Nanobody side chains at the surface of a bacterial nucleotidyltransferase

The site on this bacterial nucleotidyltransferase poses a mixed chemical problem. Hydrophobic side chains on a helix lie close to charged residues and a strand with polar backbone groups. Covering greasy surface is generally favorable, but a polar group stripped of water needs a new partner.

Target sequence: MMTQRTIVAALNGKRAYMHEQFGVKKLALFGSFAAGTAGKSSDVDLIIEFDRPIGLKFMRLAEYLEKLLGRKVDVLTPDGLKGIRTKTAADSIRKGLKYV

Starting nanobody: EVQLVESGGGVVQPGGSLRLSCAASGFTLSSSPMYWYRQAAGIERELIAYITRLGFIAYVDSVKGRFTISRDNSENTMYLQMNSLRAEDTGLYYCARTGDDLSNGTYKPEEMAHWGQGTLVTVSS

Co-folded model of the target and the binder:
């Protein structure tokens, strides 16, 4: 069963590659894996900050992450978080972040 | 039944502006990635912009800085604001949707579950 610990380890093992290929600067878990409530079929929710524009390579990063983690991944960015109109949802995400 | 209906196309001079709308029904707009494609005569459809379920936005280089994608979830409508239009922007503009299982999007048009009928944009001097 994939856990928060195994996800963090997999991501940390590939930090240099993700930075070089996609400009990944910071990443954090949110959602069920960050909260410790994840089930066997839970998606992995990540917030990712980039140090350069990624553009359409975003789709390639998402595919890479899903292959690396063996399950569906949802990617949020700091700008996407600002666009969440429900303050309660945005605040819940911010409070529950687990940085990698 | 999912439907996508584009509107807002027309004839405009170079340098002009148009705003396209993509009215969605049969699903919640923010539940999946949404895409704008365009097709010039004799050419395959090309992706020009998209917005993911969680709000990441990207453009092809040829429209970046001139076109702006947005969505209004209360109206269940996606928009494409097109400024500084050029003759090469002429074409049929489509909105498209994948299903919910591709939440970060795809660049493959064959993975689109739904297409609109298109709205024509003509940029001529």
């Amino acid at each position: 069963m994939m856990t928060q610990r195994t996800i963090v380890a997999a991501l940390n093992g590939k930090r240099a590659y993700m930075h070089e290929q996609f400009g990944v600067k910071k990443l954090a878990l949110f959602g069920s894996f960050a909260a410790g409530t994840a089930g066997k079929s839970s998606d992995v929710d990540l917030i990712i900050e980039f140090d350069r524009p990624i553009g359409l390579k975003f789709m390639r990063l998402a595919e890479y992450l899903e292959k690396l983690l063996g399950r569906k991944v949802d990617v949020l960015t700091p700008d996407g978080l600002k666009g969440i109109r429900t303050k309660t949802a945005a605040d819940s995400i911010r409070k529950g972040l687990k940085y990698v | 039944e999912v439907q996508l209906v584009e509107s807002g196309g027309g004839v405009v001079q170079p340098g002009g502006s148009l705003r396209l709308s993509c009215a969605a029904s049969g699903f919640t707009l923010s539940s999946s990635p949404m895409y704008w494609y365009r097709q010039a005569a004799g050419i395959e459809r090309e992706l020009i912009a998209y917005i993911t379920r969680l709000g990441f936005i990207a453009y092809v280089d040829s429209v970046k800085g001139r076109f702006t994608i947005s969505r209004d979830n209360s109206e269940n409508t996606m928009y494409l604001q097109m400024n500084s239009l050029r003759a090469e922007d002429t074409g049929l503009y489509y909105c498209a949707r994948t299903g919910d299982d591709l939440s970060n999007g795809t660049y493959k048009p064959e993975e689109m579950a739904h297409w609109g009928q298109g709205t024509l944009v003509t940029v001529s001097s």

All structures and binding outcomes here are computed, not measured. Numbering is sequential along each chain and follows no antibody scheme. Each trial makes a swap in the parent, the best design so far, and is judged against it. The parent changes only when a swap is said to be kept.

In the binder's CDR3 loop, Asn104 hydrogen-bonds to the target backbone at Val73 and Val75 and rests against target Phe58 and Ala62. What does N104L do?

Result: The variant is a far poorer predicted binder, with no reliable placement on the target. Leucine is similar in size, but its side chain cannot form hydrogen bonds, which probably explains the loss.

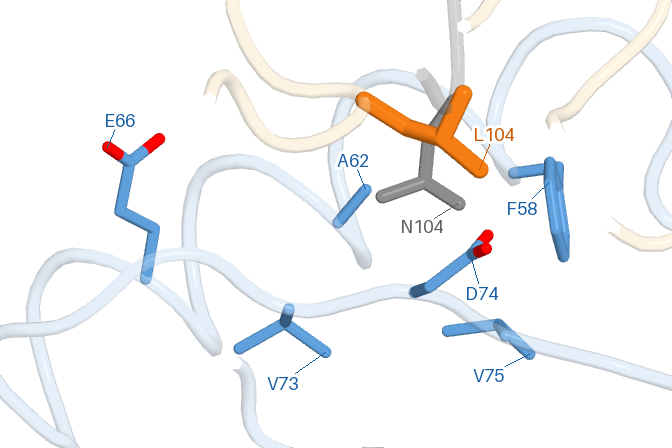
N104L is shown near target Phe58, Ala62, Val73 and Val75, with the old side chain gray, the new one orange and target residues blue. Throughout, dashed lines are the polar contacts of just the one model drawn; the text follows the consensus of the predictions, so the two can differ.

Binder Tyr107, also in CDR3, lies against target Met59. How does Y107E fare?

Result: This is a better predicted binder, and the swap is kept. Glutamate retains the Met59 contact, and its negative charge may suit nearby target Arg60.

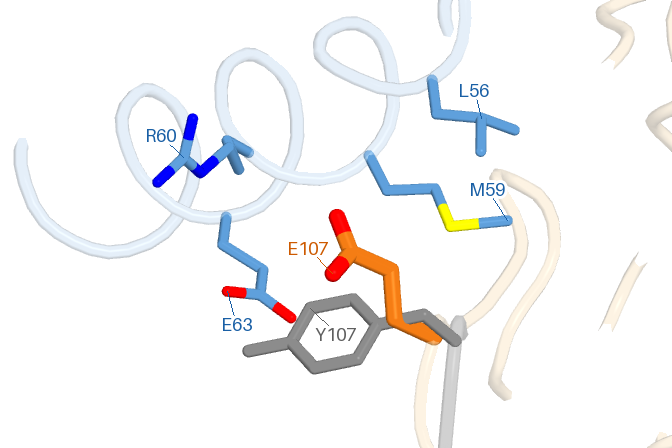
Y107E is shown with target Leu56, Met59, Arg60 and Glu63.

In CDR1, binder Tyr35 only grazes target Met59. What follows from Y35L?

Result: Leucine gives a far poorer predicted binder whose position on the target is uncertain. So light a contact does not explain this; the ring may instead support the nanobody's own binding loops.

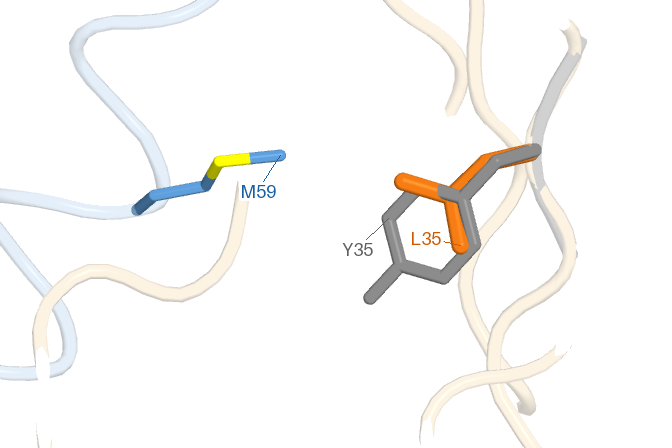
Y35L is laid onto the parent's pose beside target Met59.

Binder Phe56, in CDR2, sits against target Ile54 and Phe58. What is the effect of F56W?

Result: It makes a far poorer predicted binder, and no dependable bound arrangement emerges. The larger indole ring may not fit the space that phenylalanine occupies.

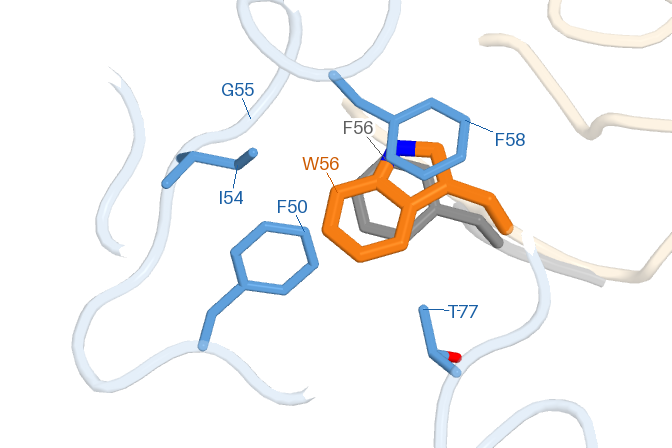
F56W is shown with target Phe50, Ile54, Phe58 and Thr77.

Tyr50 of the binder's CDR2 contacts target Leu56 and Met59. How does Y50I compare?

Result: The variant is a better predicted binder and becomes the parent, now carrying Y50I+Y107E. Isoleucine keeps only the Met59 contact. A compact hydrophobic side chain may let the surfaces settle together, though the contacts alone do not explain the gain.

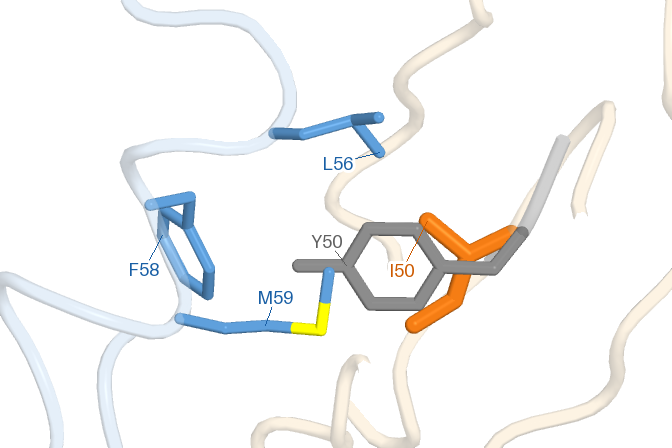
Y50I appears beside target Leu56, Phe58 and Met59.

In this parent, binder Glu107 touches target Met59 and forms a salt bridge with target Arg60. What happens with E107Y?

Result: Restoring tyrosine yields a far poorer predicted binder. The nanobody shifts, and the ring meets target Phe58, Met59, Ala62 and Glu66 while bonding to the Val73 backbone. The salt bridge disappears, as do hydrogen bonds from binder Asp101 and Ser103 to target Lys72 and Asp74, respectively. The new contacts apparently cannot repay these losses.

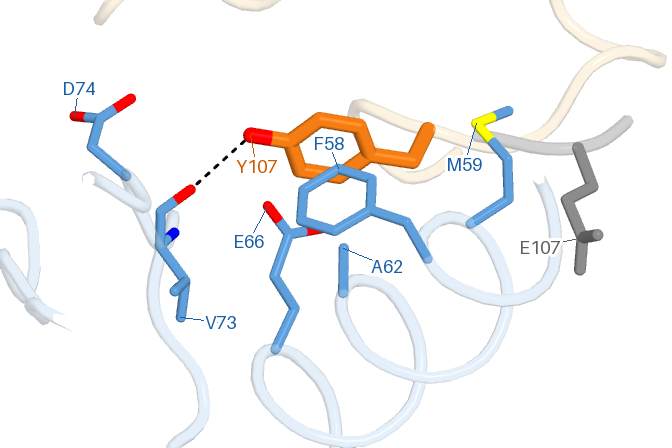
E107Y is shown near target Phe58, Met59 and Val73, with the parent laid onto the new pose.

Binder Leu54, in CDR2, leans on Asp74 and Leu76 of the target strand. What does L54Y do?

Result: The design is a poorer predicted binder. Tyrosine keeps both contacts and hydrogen-bonds to Asp74, but binder Arg53 loses its salt bridge to that residue. The bulky ring may disturb the local fit.

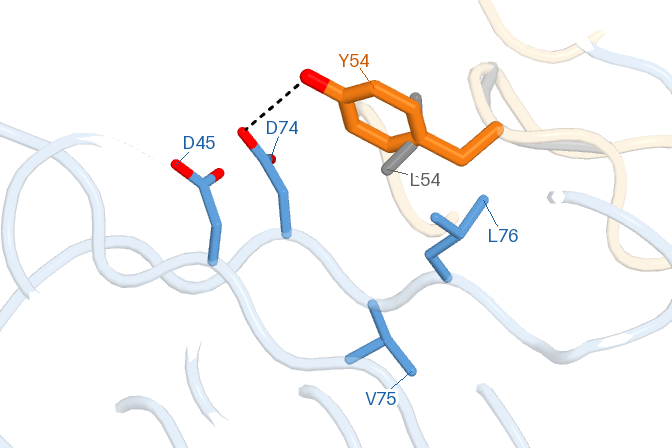
L54Y is shown with target Asp45, Asp74, Val75 and Leu76.

Thr106 in the binder's CDR3 makes only glancing contact with target Met59. How does T106V turn out?

Result: A far poorer predicted binder emerges. Valine touches Met59 just as lightly, while binder Phe56 loses contact with target Ile54. The swap replaces a hydroxyl with a methyl, so that hydroxyl may help hold the loop in shape.

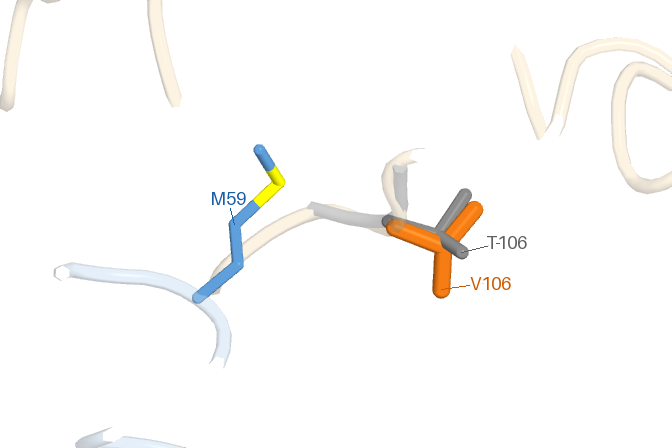
T106V appears beside target Met59.

Binder Gly105, in the same loop, just brushes target Met59. What comes of G105V?

Result: This is a far poorer predicted binder. Valine packs against target Phe58 and Met59, but binder Phe56, Ala58 and Ser103 lose their respective links to target Ile54, Gly55 and Asp74. A branched residue here seems to unsettle both CDR2 and CDR3.

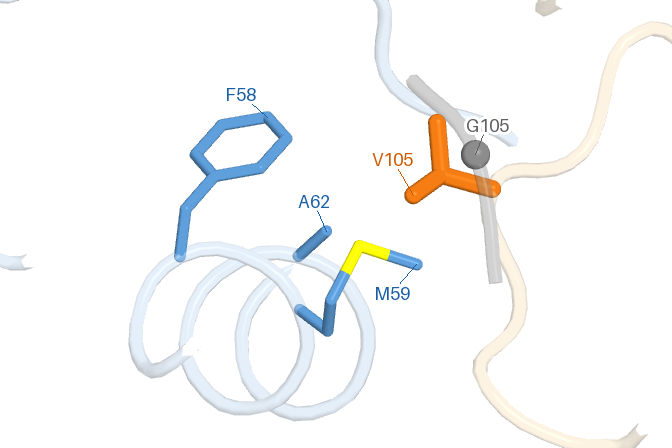
G105V is shown near target Phe58, Met59 and Ala62, with the parent laid onto the new pose.

The parent's Asn104 touches target Ala62 and bonds to the backbone of target Val73 and Val75. How does N104H fare?

Result: Histidine makes a far poorer predicted binder. It still touches Ala62, but hydrogen-bonds to target Glu66 instead of the strand. Polarity alone appears insufficient without the geometry to pair with that backbone.

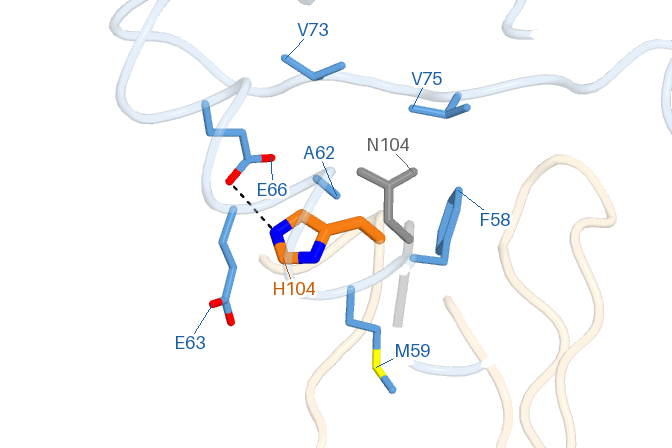
N104H is shown with target Ala62, Glu66, Val73 and Val75.

Starting from the same binder Asn104, bonded to the target strand, what does N104S do?

Result: The variant is a far poorer predicted binder. Serine touches target Phe58 and keeps the bond to Val73 but not Val75, and binder Ser103 loses its bond to target Asp74. Serine is probably too short to bridge the strand as an amide can, with its separate donor and acceptor.

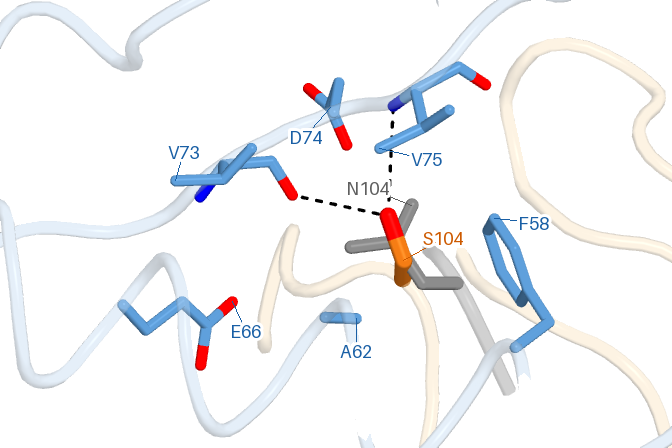
N104S is shown with target Phe58, Val73, Asp74 and Val75.

Binder Glu107 rests on target Met59 and pairs with target Arg60. What is the effect of E107D?

Result: The two designs are comparable predicted binders, and the parent stays. Aspartate preserves both interactions, suggesting that charge matters more here than exact length.

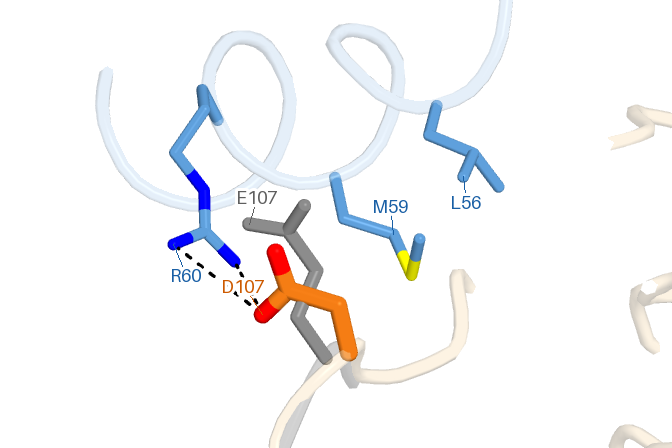
E107D appears beside target Leu56, Met59 and Arg60.

Binder Leu54 contacts target Asp74 and Leu76. How does L54I compare?

Result: The isomer gives a far poorer predicted binder. It keeps those contacts and adds target Val75, while binder Ile50 parts from target Met59. Branching closer to the backbone may change how CDR2 sits.

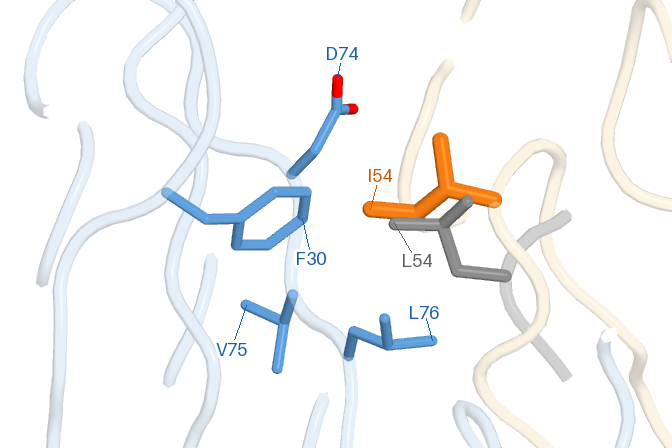
L54I is shown with target Phe30, Asp74, Val75 and Leu76.

Arg53 in the binder's CDR2 forms a salt bridge with target Asp74. What happens with R53K?

Result: Lysine gives about as good a predicted binder, and the parent is unchanged. The new side chain has no lasting target contact, so this salt bridge probably contributes little, as is common for ion pairs exposed to water.

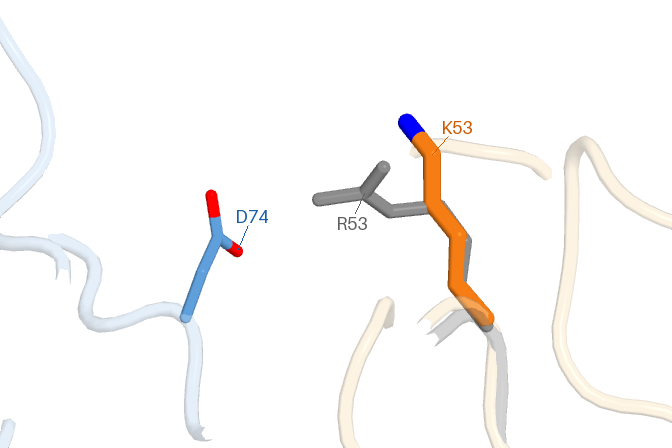
R53K appears beside target Asp74.

Binder Gly105 has only its faint contact with target Met59. What follows from G105N?

Result: It produces a far poorer predicted binder. The nanobody shifts as asparagine meets target Ala62 and bonds to the Val73 backbone. Binder Phe56, Ser103 and Asn104 lose their respective contacts with target Ile54, Asp74 and Ala62, suggesting that the new residue disrupts its neighbors' fit.

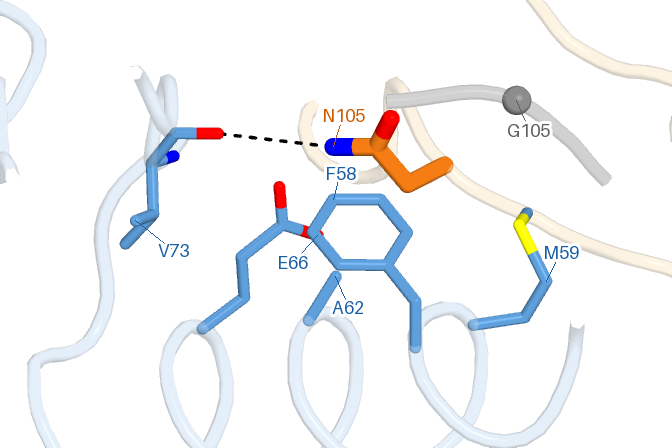
G105N is shown near target Ala62 and Val73, with the parent laid onto the new pose.

In CDR2, binder Ala58 lies against target Gly55 and Leu56. How does A58V turn out?

Result: With valine, the design is a far poorer predicted binder. The side chain also reaches target Met59, but binder Phe56 separates from target Ile54. The extra bulk may wedge apart a close fit.

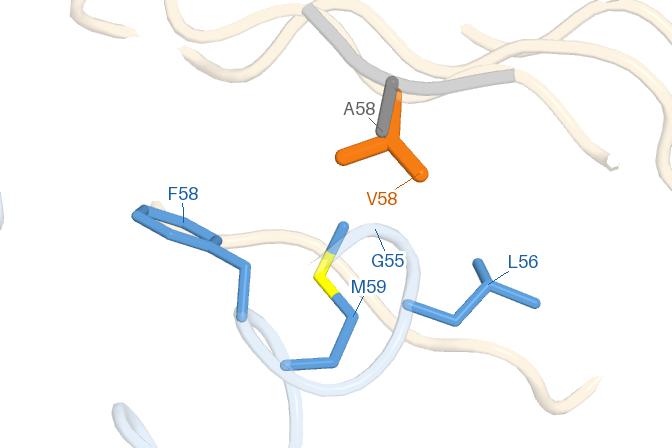
A58V is shown with target Gly55, Leu56, Phe58 and Met59.

Leu102 in the binder's CDR3 has no consistent contact with the target. What does L102R do?

Result: Arginine makes a better predicted binder, and the swap is kept. It only skims target Lys72, a like charge, while binder framework residue Leu47 gains contact with target Leu56. That contact also appears in poorer variants, so the cause is unclear. A charged residue may simply suit an exposed position.

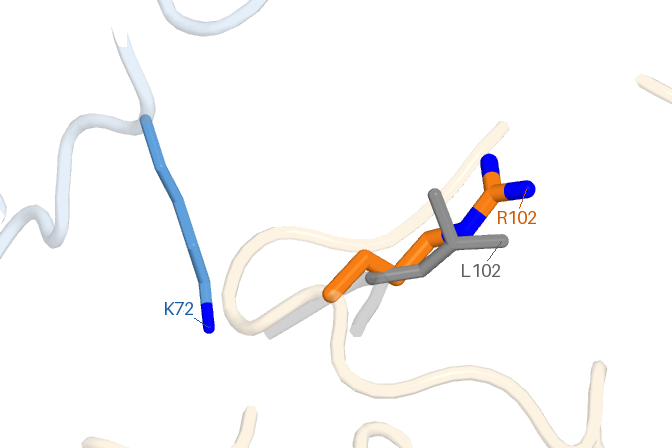
L102R appears beside target Lys72.

In the parent carrying Arg102, binder Leu54 still rests on target Asp74 and Leu76. How does L54I fare in this setting?

Result: It is again a far poorer predicted binder, this time without a trustworthy placement. The same outcome in two parents suggests a preference for leucine's particular shape.

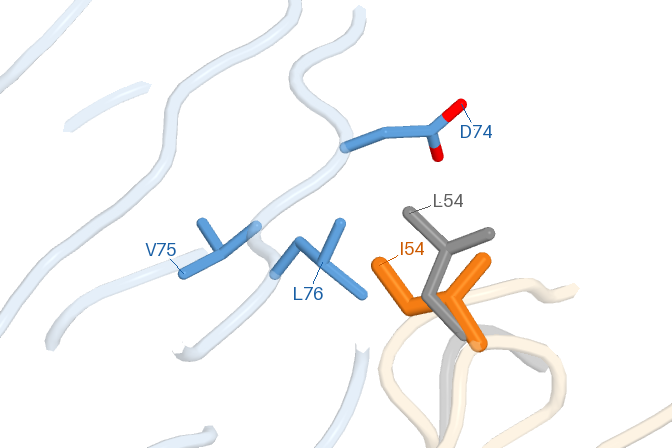
L54I is shown with target Asp74, Val75 and Leu76.

Binder Gly105 still lies at the edge of contact with target Met59. What is the effect of G105F?

Result: The variant is a poorer predicted binder. The ring spreads over target Phe58, Met59, Ala62, Glu66 and Val73, but binder Phe56 loses target Ile54, and binder Ala58 loses target Gly55 and Leu56. The added packing may partly offset the cost of replacing glycine.

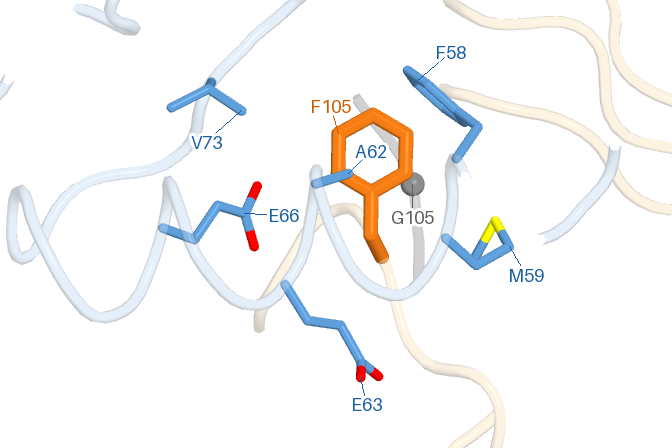
G105F is shown near target Phe58, Met59, Ala62 and Glu66, with the parent laid onto the new pose.

The best design overall carries Y50I+L102R+Y107E. It is a far better predicted binder than the start, and its interface is modelled with confidence.

Final nanobody: EVQLVESGGGVVQPGGSLRLSCAASGFTLSSSPMYWYRQAAGIERELIAIITRLGFIAYVDSVKGRFTISRDNSENTMYLQMNSLRAEDTGLYYCARTGDDRSNGTEKPEEMAHWGQGTLVTVSS

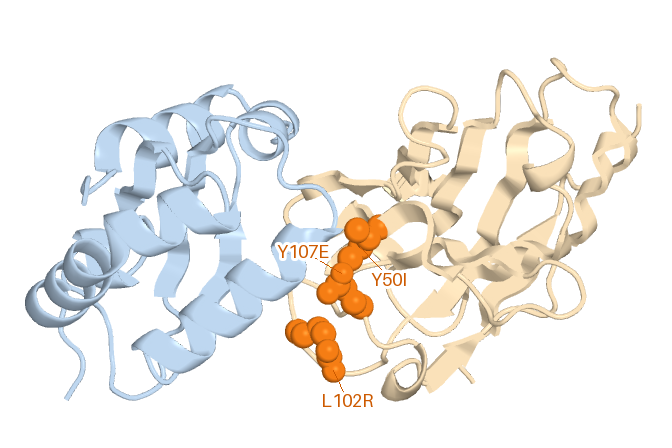
The final complex is shown with the target pale blue, the binder pale orange and the side chains that differ from the start as orange spheres.

The predictions favor a binder that pairs with the target's strand while closely covering the neighboring hydrophobic patch. Along the strand, they favor the amide of binder Asn104 against the backbone of target Val73 and Val75, with binder Leu54 on target Asp74 and Leu76. Over the patch around target Phe58 and Met59, they favor moderate bulk on the binder: isoleucine at 50, phenylalanine at 56 and alanine at 58. Binder position 107 does best with an acidic side chain of either length, although the salt bridge to target Arg60 is not a steady feature of the final model. Arginine is preferred to leucine at binder position 102, and either arginine or lysine serves at 53.

The predictions disfavor replacing binder Tyr35, Gly105 or Thr106 with the residues tried, even though all three scarcely meet the target. They also disfavor extra bulk at binder positions 54, 56 and 58, and altered branching at 54. A swap that adds contacts locally often loses others nearby, so it should be judged across the whole modelled interface.